# Designing a minibinder against a bacterial CoA-binding protein

The binder covers a largely helical surface of a bacterial CoA-binding protein, where hydrophobic side chains lie among charged and polar ones, with loops at the edges. The target sequence may represent one domain of the protein.

Target sequence: MPFANPPDSEIRSILSNPTTVAVIGCSDNLSRDSLKIAILLKSRGFRVIPVNPALKPGALMEALGERVYPDLASIPFPVEIVDVFRRPEFLPEIAEQAIAKGARILWGQLGVINLDAARRAQGAGLTVVMDRCPAIEYGRLF

Starting binder, 94 residues: MLFEILKAEKKGDDLNLIILGKGKYAELFPFVLLMEMEPEKVSPTEYKAKKDDVSIDLKIEENSEGILRFTIKIKKGGDLLAEIKKIVENFNKN

The predicted pose of the binder on its target:
Amino acid sequence: MPFANPPDSEIRSILSNPTTVAVIGCSDNLSRDSLKIAILLKSRGFRVIPVNPALKPGALMEALGERVYPDLASIPFPVEIVDVFRRPEFLPEIAEQAIAKGARILWGQLGVINLDAARRAQGAGLTVVMDRCPAIEYGRLF
Amino acid sequence: MLFEILKAEKKGDDLNLIILGKGKYAELFPFVLLMEMEPEKVSPTEYKAKKDDVSIDLKIEENSEGILRFTIKIKKGGDLLAEIKKIVENFNKN
């Protein structure tokens, strides 16, 4: 079955309804898109949880007002959106983590495309967005 | 507090703002404010953006304490004040 992203109306709805989003691969480097997009989402009212095992666990990321977590499972509260800045080969395991966390949306950033992961997450009831960036969608749809 | 609105003056359809930003993340404010408008970085300290009839000119100054001062002039976008206040509030919530 071919994968297709949700219609524009659903993407607009996701971005219009701020909730808790975990950013997988969130950098602490201002030059990196993962941090720029995390900060953009914070500015739009999302609660943005940085997830990156390469960063010091528990360190406060002040612009987000949140601690860094090493993985999705260690976040001690519900997460609705899992936003992925990792190479596509990691998406299957991140999809399993998102399913286990009870997330409703799996969002792969630009170039993060893995059809097996998408089918798995959709089969578990998640909405899957791939190869999309909130910054571009805000400009396109708002 | 990362951002503070020092001045917000609405004149007709135009809006003039002065916003202070503190800390290393404050330099991303132009991206956050302007990303929907396909901004042009005119220089390291100036951005211009236009969408429909609305145009924004954003200038950046830094004082000796590292605090950024954003001088923002908006033409035909006076109704954007509530949205900009919400952006600032979202950064100041913890």

All structures here are computer models, and every effect on binding is predicted by evaluating those models rather than measured.

At the start, the binder's first helix lies against target residues including Leu30, Lys36, Leu40 and Ser43, while its second helix meets Ile39, Lys42 and Ser43. Each step makes substitutions in the running best and is compared with it.

## 1. Phe31Tyr and Glu36Asp

Phe31Tyr with Glu36Asp gives a large predicted loss, and the starting design remains the running best. Originally, binder Phe31 in the first helix rests against target Lys36, while the loop residue Glu36 forms a salt bridge with target Arg44 and touches Tyr138 and Gly139. The variant cannot be placed reliably, so its contacts are unknown. Aspartate keeps the charge but may lack the reach, although this pair cannot separate that from the effect of tyrosine's hydroxyl.

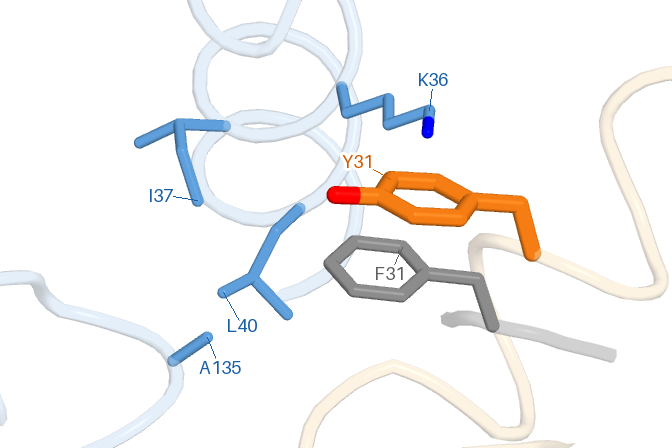
Binder Phe31Tyr with target Lys36, Ile37, Leu40 and Ala135; close-ups show the old side chain in gray, the new in orange and target residues in blue. Here and below, any dashes link polar atoms that lie close in one sampled model; some don't hold up in repeat predictions, and the text doesn't count them.

## 2. Met35Val

Met35Val gives a large predicted gain and becomes the running best. In the first helix, methionine lies against target Leu40, Ala135 and Tyr138; valine keeps Leu40 and Ala135. Its binder neighbors pick up contacts: Phe31 with target Ala135, Val32 with Ile39, and Glu36 with Phe142. A compact hydrophobic side chain probably lets this whole stretch settle more closely onto the target.

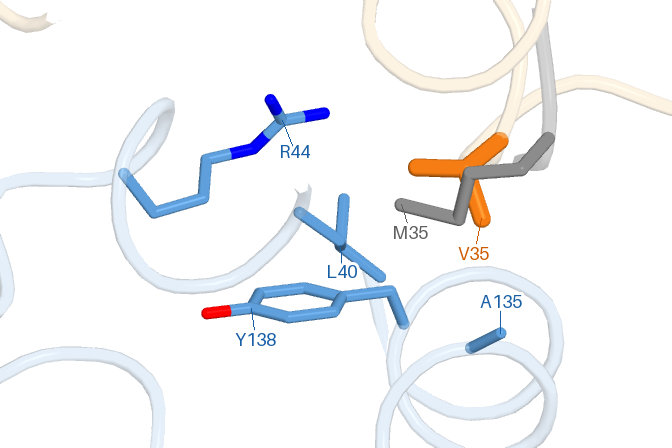
Binder Met35Val with target Leu40, Arg44, Ala135 and Tyr138.

## 3. Leu28Val and Phe91Leu

The modelled interface improves with Leu28Val and Phe91Leu, and both are carried forward alongside Val35. In the first helix, Val28 keeps target Leu30 and Ile39 but lets go of Lys36. In the second, Leu91 retains only target Ser43, where phenylalanine also reached Ile39 and Lys42.

Binder Tyr25 loses target Ile39, but binder Ile87 now meets Arg44, and Lys93 makes a backbone hydrogen bond to Lys42. Trimming bulk may allow the second helix to sit better, though neither substitution can be credited alone.

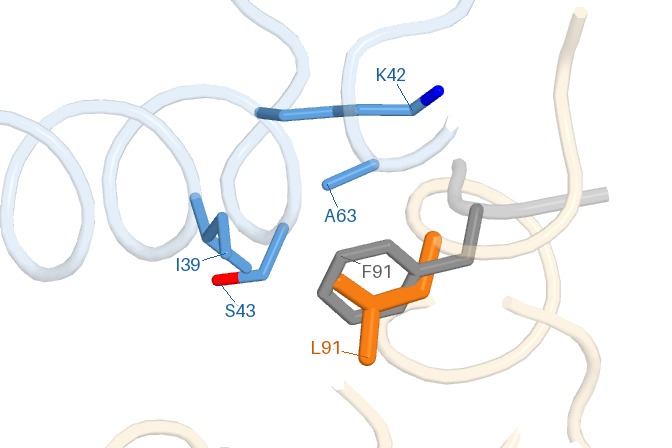
Binder Phe91Leu with target Ile39, Lys42, Ser43 and Ala63.

## 4. Phe31Glu and Val32Ile

With Phe31Glu and Val32Ile, the design ranks lower, so both are dropped. Binder Glu31 forms a salt bridge with target Lys36 but gives up the ring's packing against Leu40 and Ala135. Next to it, Ile32 keeps target Ile39, Leu40 and the backbone hydrogen bond to Arg44, losing Ser43. An exposed ion pair may be poor compensation for hydrophobic cover, but isoleucine could share responsibility.

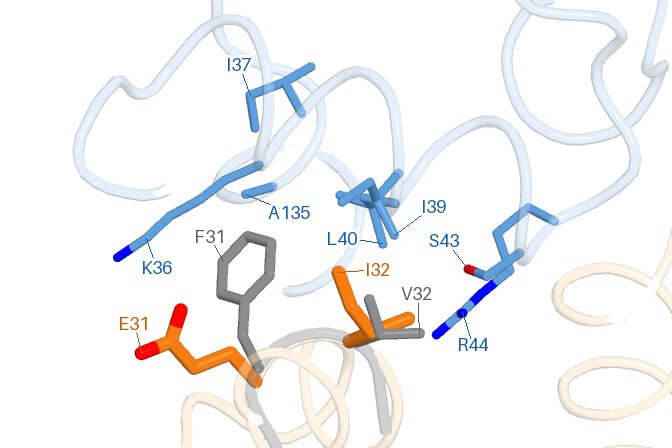
Binder Phe31Glu and Val32Ile with target Lys36, Ile39, Leu40, Ser43, Arg44 and Ala135.

## 5. Met1His and Lys51Phe

Met1His and Lys51Phe leave the ranking essentially unchanged and are not kept. The binder's terminal Met1 touches target Ala63 and makes a backbone hydrogen bond to Glu62, while Lys51, on the fourth strand, hydrogen-bonds to the backbone of target Phe142. Neither replacement holds a lasting contact, though binder Leu2 now meets Glu62. These peripheral interactions appear dispensable.

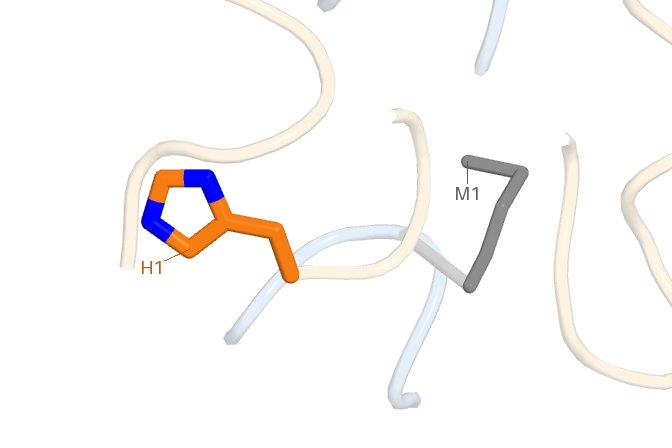
Binder Met1His, with the old binder overlaid on the new pose and no target residue near enough to draw.

## 6. Glu36Arg and Ile87Val

Glu36Arg with Ile87Val is computed to be neutral, and the running best stays. Binder Arg36 replaces the salt bridge to target Arg44 with a nearby like charge, yet still lies against Tyr138 and Phe142. In the second helix, Val87 leaves target Arg44 and only grazes Ser43.

Binder Val32 loses its contact with target Ser43 and its hydrogen bond to Arg44. However, binder Glu83 now pairs with Arg44, and Lys51 bonds to the backbone of target Gly139. The substitute salt bridge and the packing retained by a long side chain may offset the repulsion.

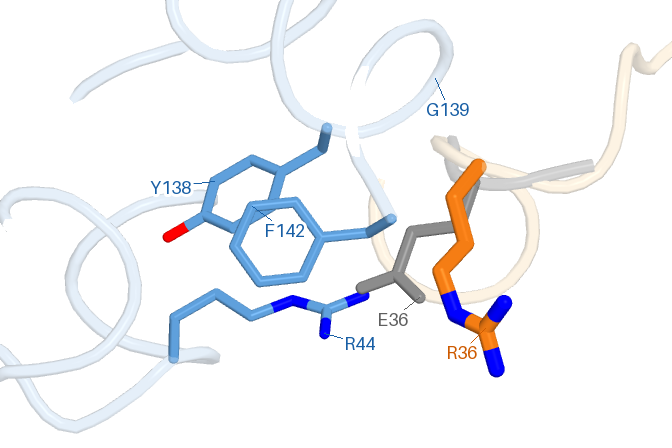
Binder Glu36Arg with target Arg44, Tyr138, Gly139 and Phe142.

## 7. Tyr25Arg

Tyr25Arg brings no clear predicted change and is set aside. At this binder loop position, both residues hydrogen-bond to the backbone of target Asp28 and lie against Leu30, Leu35 and Ala63. Arginine offers a hydrocarbon stem and a hydrogen-bond donor, which seem sufficient to stand in for tyrosine.

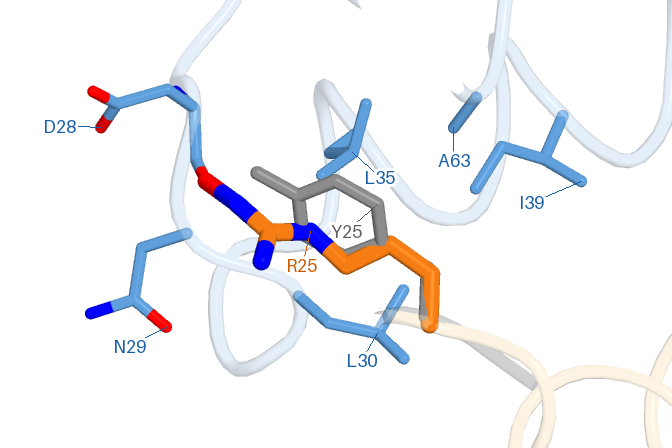
Binder Tyr25Arg with target Asp28, Asn29, Leu30, Leu35, Ile39 and Ala63.

## 8. Glu27Asp

The Glu27Asp variant ranks level with the running best, which is retained. Binder Glu27, early in the first helix, leans on target Leu30, and the shorter aspartate hardly reaches it. This contact between an acidic side chain and leucine probably contributes little.

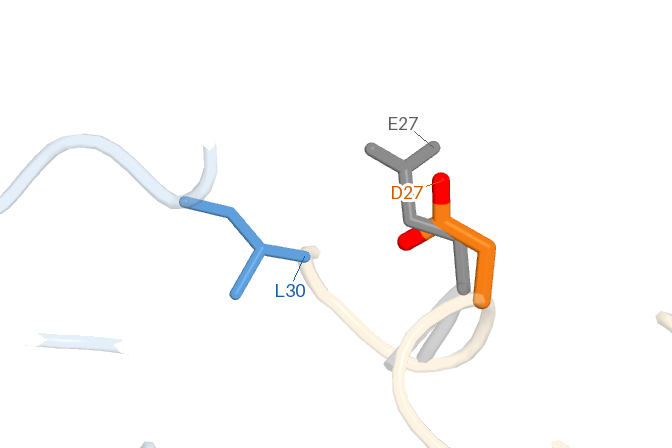
Binder Glu27Asp with target Leu30.

## 9. Phe31Tyr

On its own, Phe31Tyr is computed to be neutral and is not adopted. The binder's ring still covers target Lys36 and Leu40, though it loses Ala135. This tolerance points toward Glu36Asp as the cause of the loss in step 1, with the caveat that the binder has changed since then.

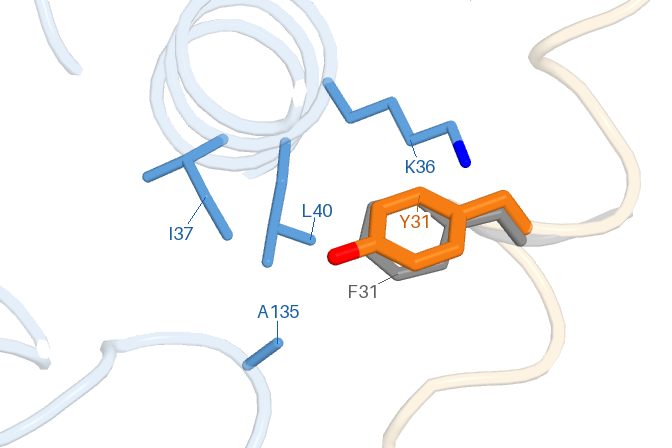
Binder Phe31Tyr with target Lys36, Ile37, Leu40 and Ala135.

## 10. Val35Met and Asn90Asp

The modelled interface deteriorates with Val35Met and Asn90Asp, and neither is kept. Methionine touches target Leu40, Ala135 and Tyr138, as valine does in the running best. Around it, however, binder Phe31 loses target Ala135, Val32 loses Ser43, and Glu36 loses Phe142. In the second helix, Asp90 bonds to the backbone of target Gly45, where asparagine bonded to that of Ser43.

The lost contacts partly reverse step 2, suggesting that methionine holds its neighbors away from the target. Aspartate may contribute as well.

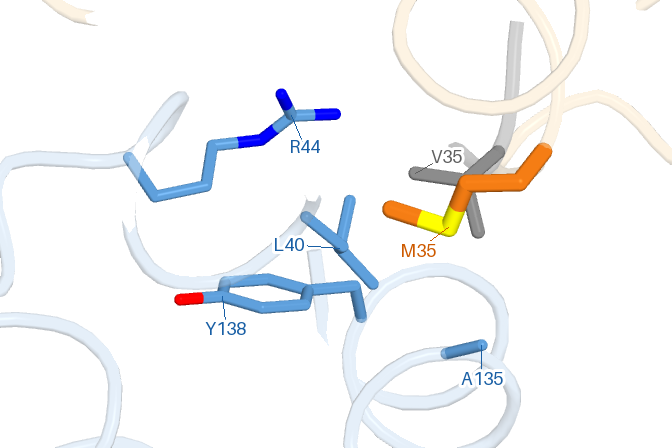
Binder Val35Met with target Leu40, Arg44, Ala135 and Tyr138.

## 11. Phe31Trp

Phe31Trp yields neither a predicted gain nor a loss, so phenylalanine stays. The larger ring meets the same target residues, Lys36, Leu40 and Ala135, while binder Val32 loses Ile39 and Ser43. The site seems to accept different aromatic rings without rewarding extra size.

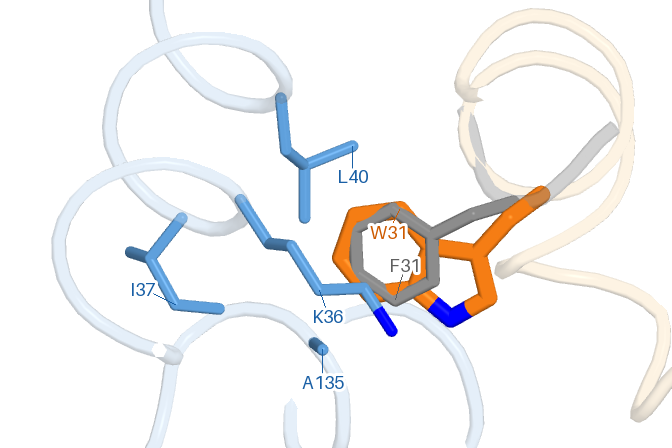
Binder Phe31Trp with target Lys36, Ile37, Leu40 and Ala135.

## 12. Glu38Asp and Lys73Asp

Glu38Asp and Lys73Asp make no real difference to the ranking and are left behind. Binder position 38 is in a loop and position 73 on the sixth strand. Neither has a persistent target contact before or after, which probably explains why even a charge reversal is tolerated.

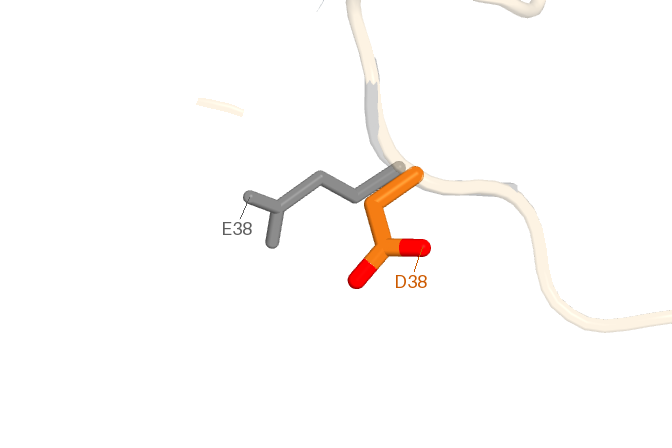
Binder Glu38Asp, with no target residue near enough to draw.

## 13. Leu91Ser

With Leu91Ser, the modelled interface holds steady, and the running best stands. Binder Leu91 rests on target Ser43, whereas serine only brushes Lys42 and Ser43; binder Met1 gains a contact with target Ile39. Position 91 apparently needs little hydrophobic bulk, consistent with the removal of phenylalanine in step 3.

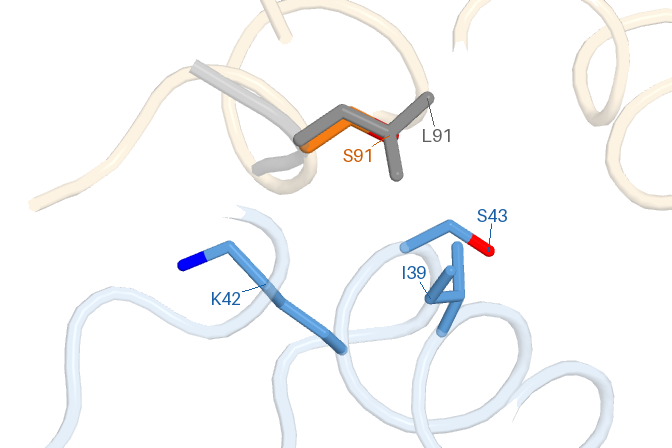
Binder Leu91Ser with target Ile39, Lys42 and Ser43.

## 14. Val32Ala

Val32Ala ranks about equally and is not carried forward. Alanine gives up valine's packing against target Ile39, Leu40 and Ser43 but preserves the backbone hydrogen bond to Arg44. The contacts do not explain why losing so much packing costs so little.

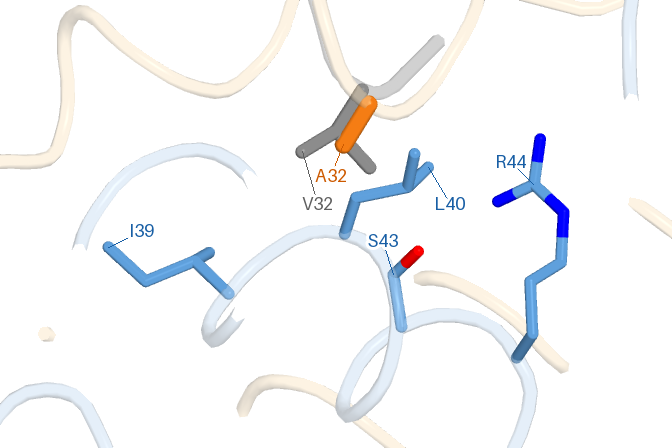
Binder Val32Ala with target Ile39, Leu40, Ser43 and Arg44.

## 15. Phe31Tyr and Asn94Arg

Combining Phe31Tyr with Asn94Arg has little predicted effect, leaving the running best in place. Binder Tyr31 again keeps target Lys36 and Leu40 without Ala135. At the binder's C-terminus, both asparagine and arginine merely skim target Gly65, so the added charge finds no evident partner.

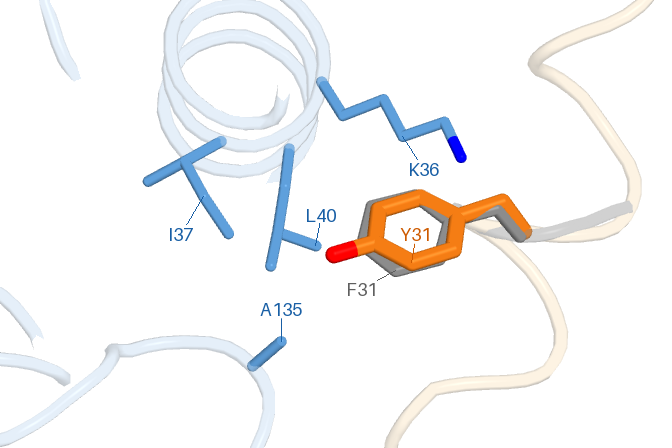
Binder Phe31Tyr with target Lys36, Ile37, Leu40 and Ala135.

## 16. Met1Leu and Glu27Trp

Met1Leu and Glu27Trp are computed to be neutral together, and neither is retained. Binder Leu1 loses methionine's contacts with target Glu62 and Ala63. Despite its large ring, binder Trp27 makes only glancing contact with target Leu30, less than glutamate does. As in steps 5 and 8, these positions seem marginal to the interface.

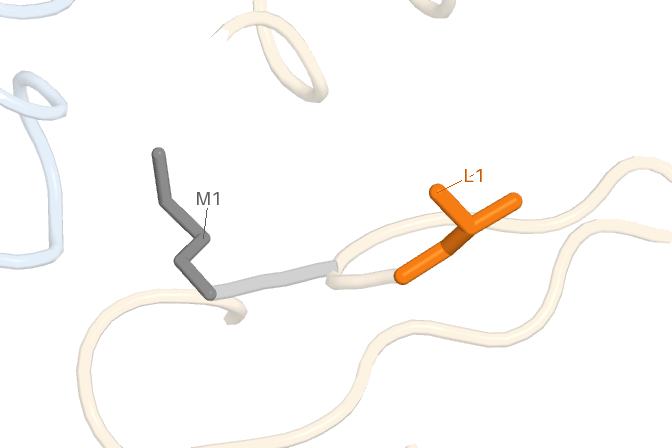
Binder Met1Leu, with the old binder overlaid on the new pose and no target residue near enough to draw.

## 17. Val32His and Glu36Asn

Val32His with Glu36Asn is computed to be strongly unfavorable, and both are discarded. Binder His32 keeps valine's contacts with target Ile39, Leu40 and Ser43, and the backbone bond to Arg44. Binder Asn36 reduces the salt bridge with target Arg44 to a hydrogen bond and loses Phe142, while keeping Tyr138.

Unlike in step 6, no other acidic residue takes over the pairing with Arg44. Shortening and neutralizing position 36 is a plausible cause, though a polar histidine against hydrophobic residues may also carry a cost.

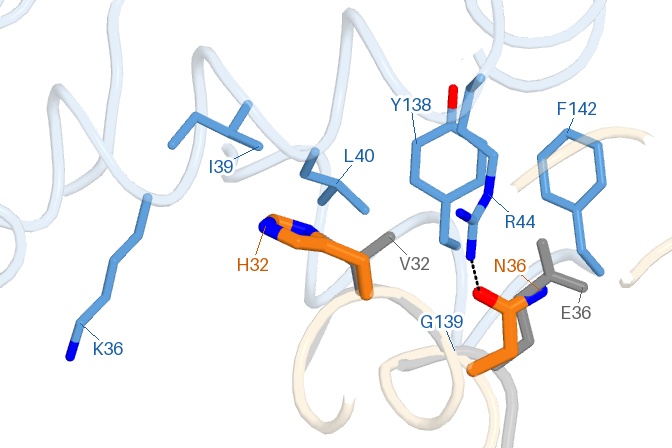
Binder Val32His and Glu36Asn with target Lys36, Ile39, Leu40, Arg44, Tyr138, Gly139 and Phe142.

## The resulting design

The best design overall comes from step 3 and carries Leu28Val, Met35Val and Phe91Leu. It ranks far higher than the start, and its interface is predicted with confidence.

Final sequence: MLFEILKAEKKGDDLNLIILGKGKYAEVFPFVLLVEMEPEKVSPTEYKAKKDDVSIDLKIEENSEGILRFTIKIKKGGDLLAEIKKIVENLNKN

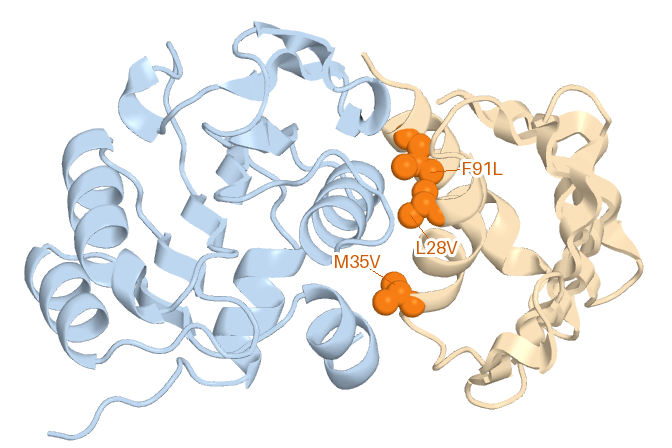
The final complex, with the target in pale blue, the binder in pale orange and side chains that differ from the start as orange spheres.

## What the target wants from a binder

The predictions favor a closely seated first helix. The clearest preference is at binder position 35, where compact valine suits target Leu40, Ala135 and Tyr138 better than methionine. Position 31 accepts phenylalanine, tyrosine or tryptophan over target Lys36 and Leu40, and position 32 tolerates valine or alanine, with its backbone bonded to target Arg44.

At binder position 36, the models favor a long side chain reaching target Tyr138 and Phe142, with Arg44 paired to an acid. Glutamate supplies both; arginine is tolerated in a variant where binder Glu83 provides the salt bridge. Smaller side chains at binder positions 28 and 91 are favorable as a pair. Position 25 accepts tyrosine or arginine against target Leu30, Leu35 and Ala63, while positions 1, 27, 38, 51, 73 and 94 show no preference among the residues tried.

The predictions argue against methionine at binder position 35. They also suggest avoiding aspartate or asparagine at 36, glutamate at 31, histidine or isoleucine at 32, and aspartate at 90, although each of these appears only in a paired substitution and its own effect remains uncertain.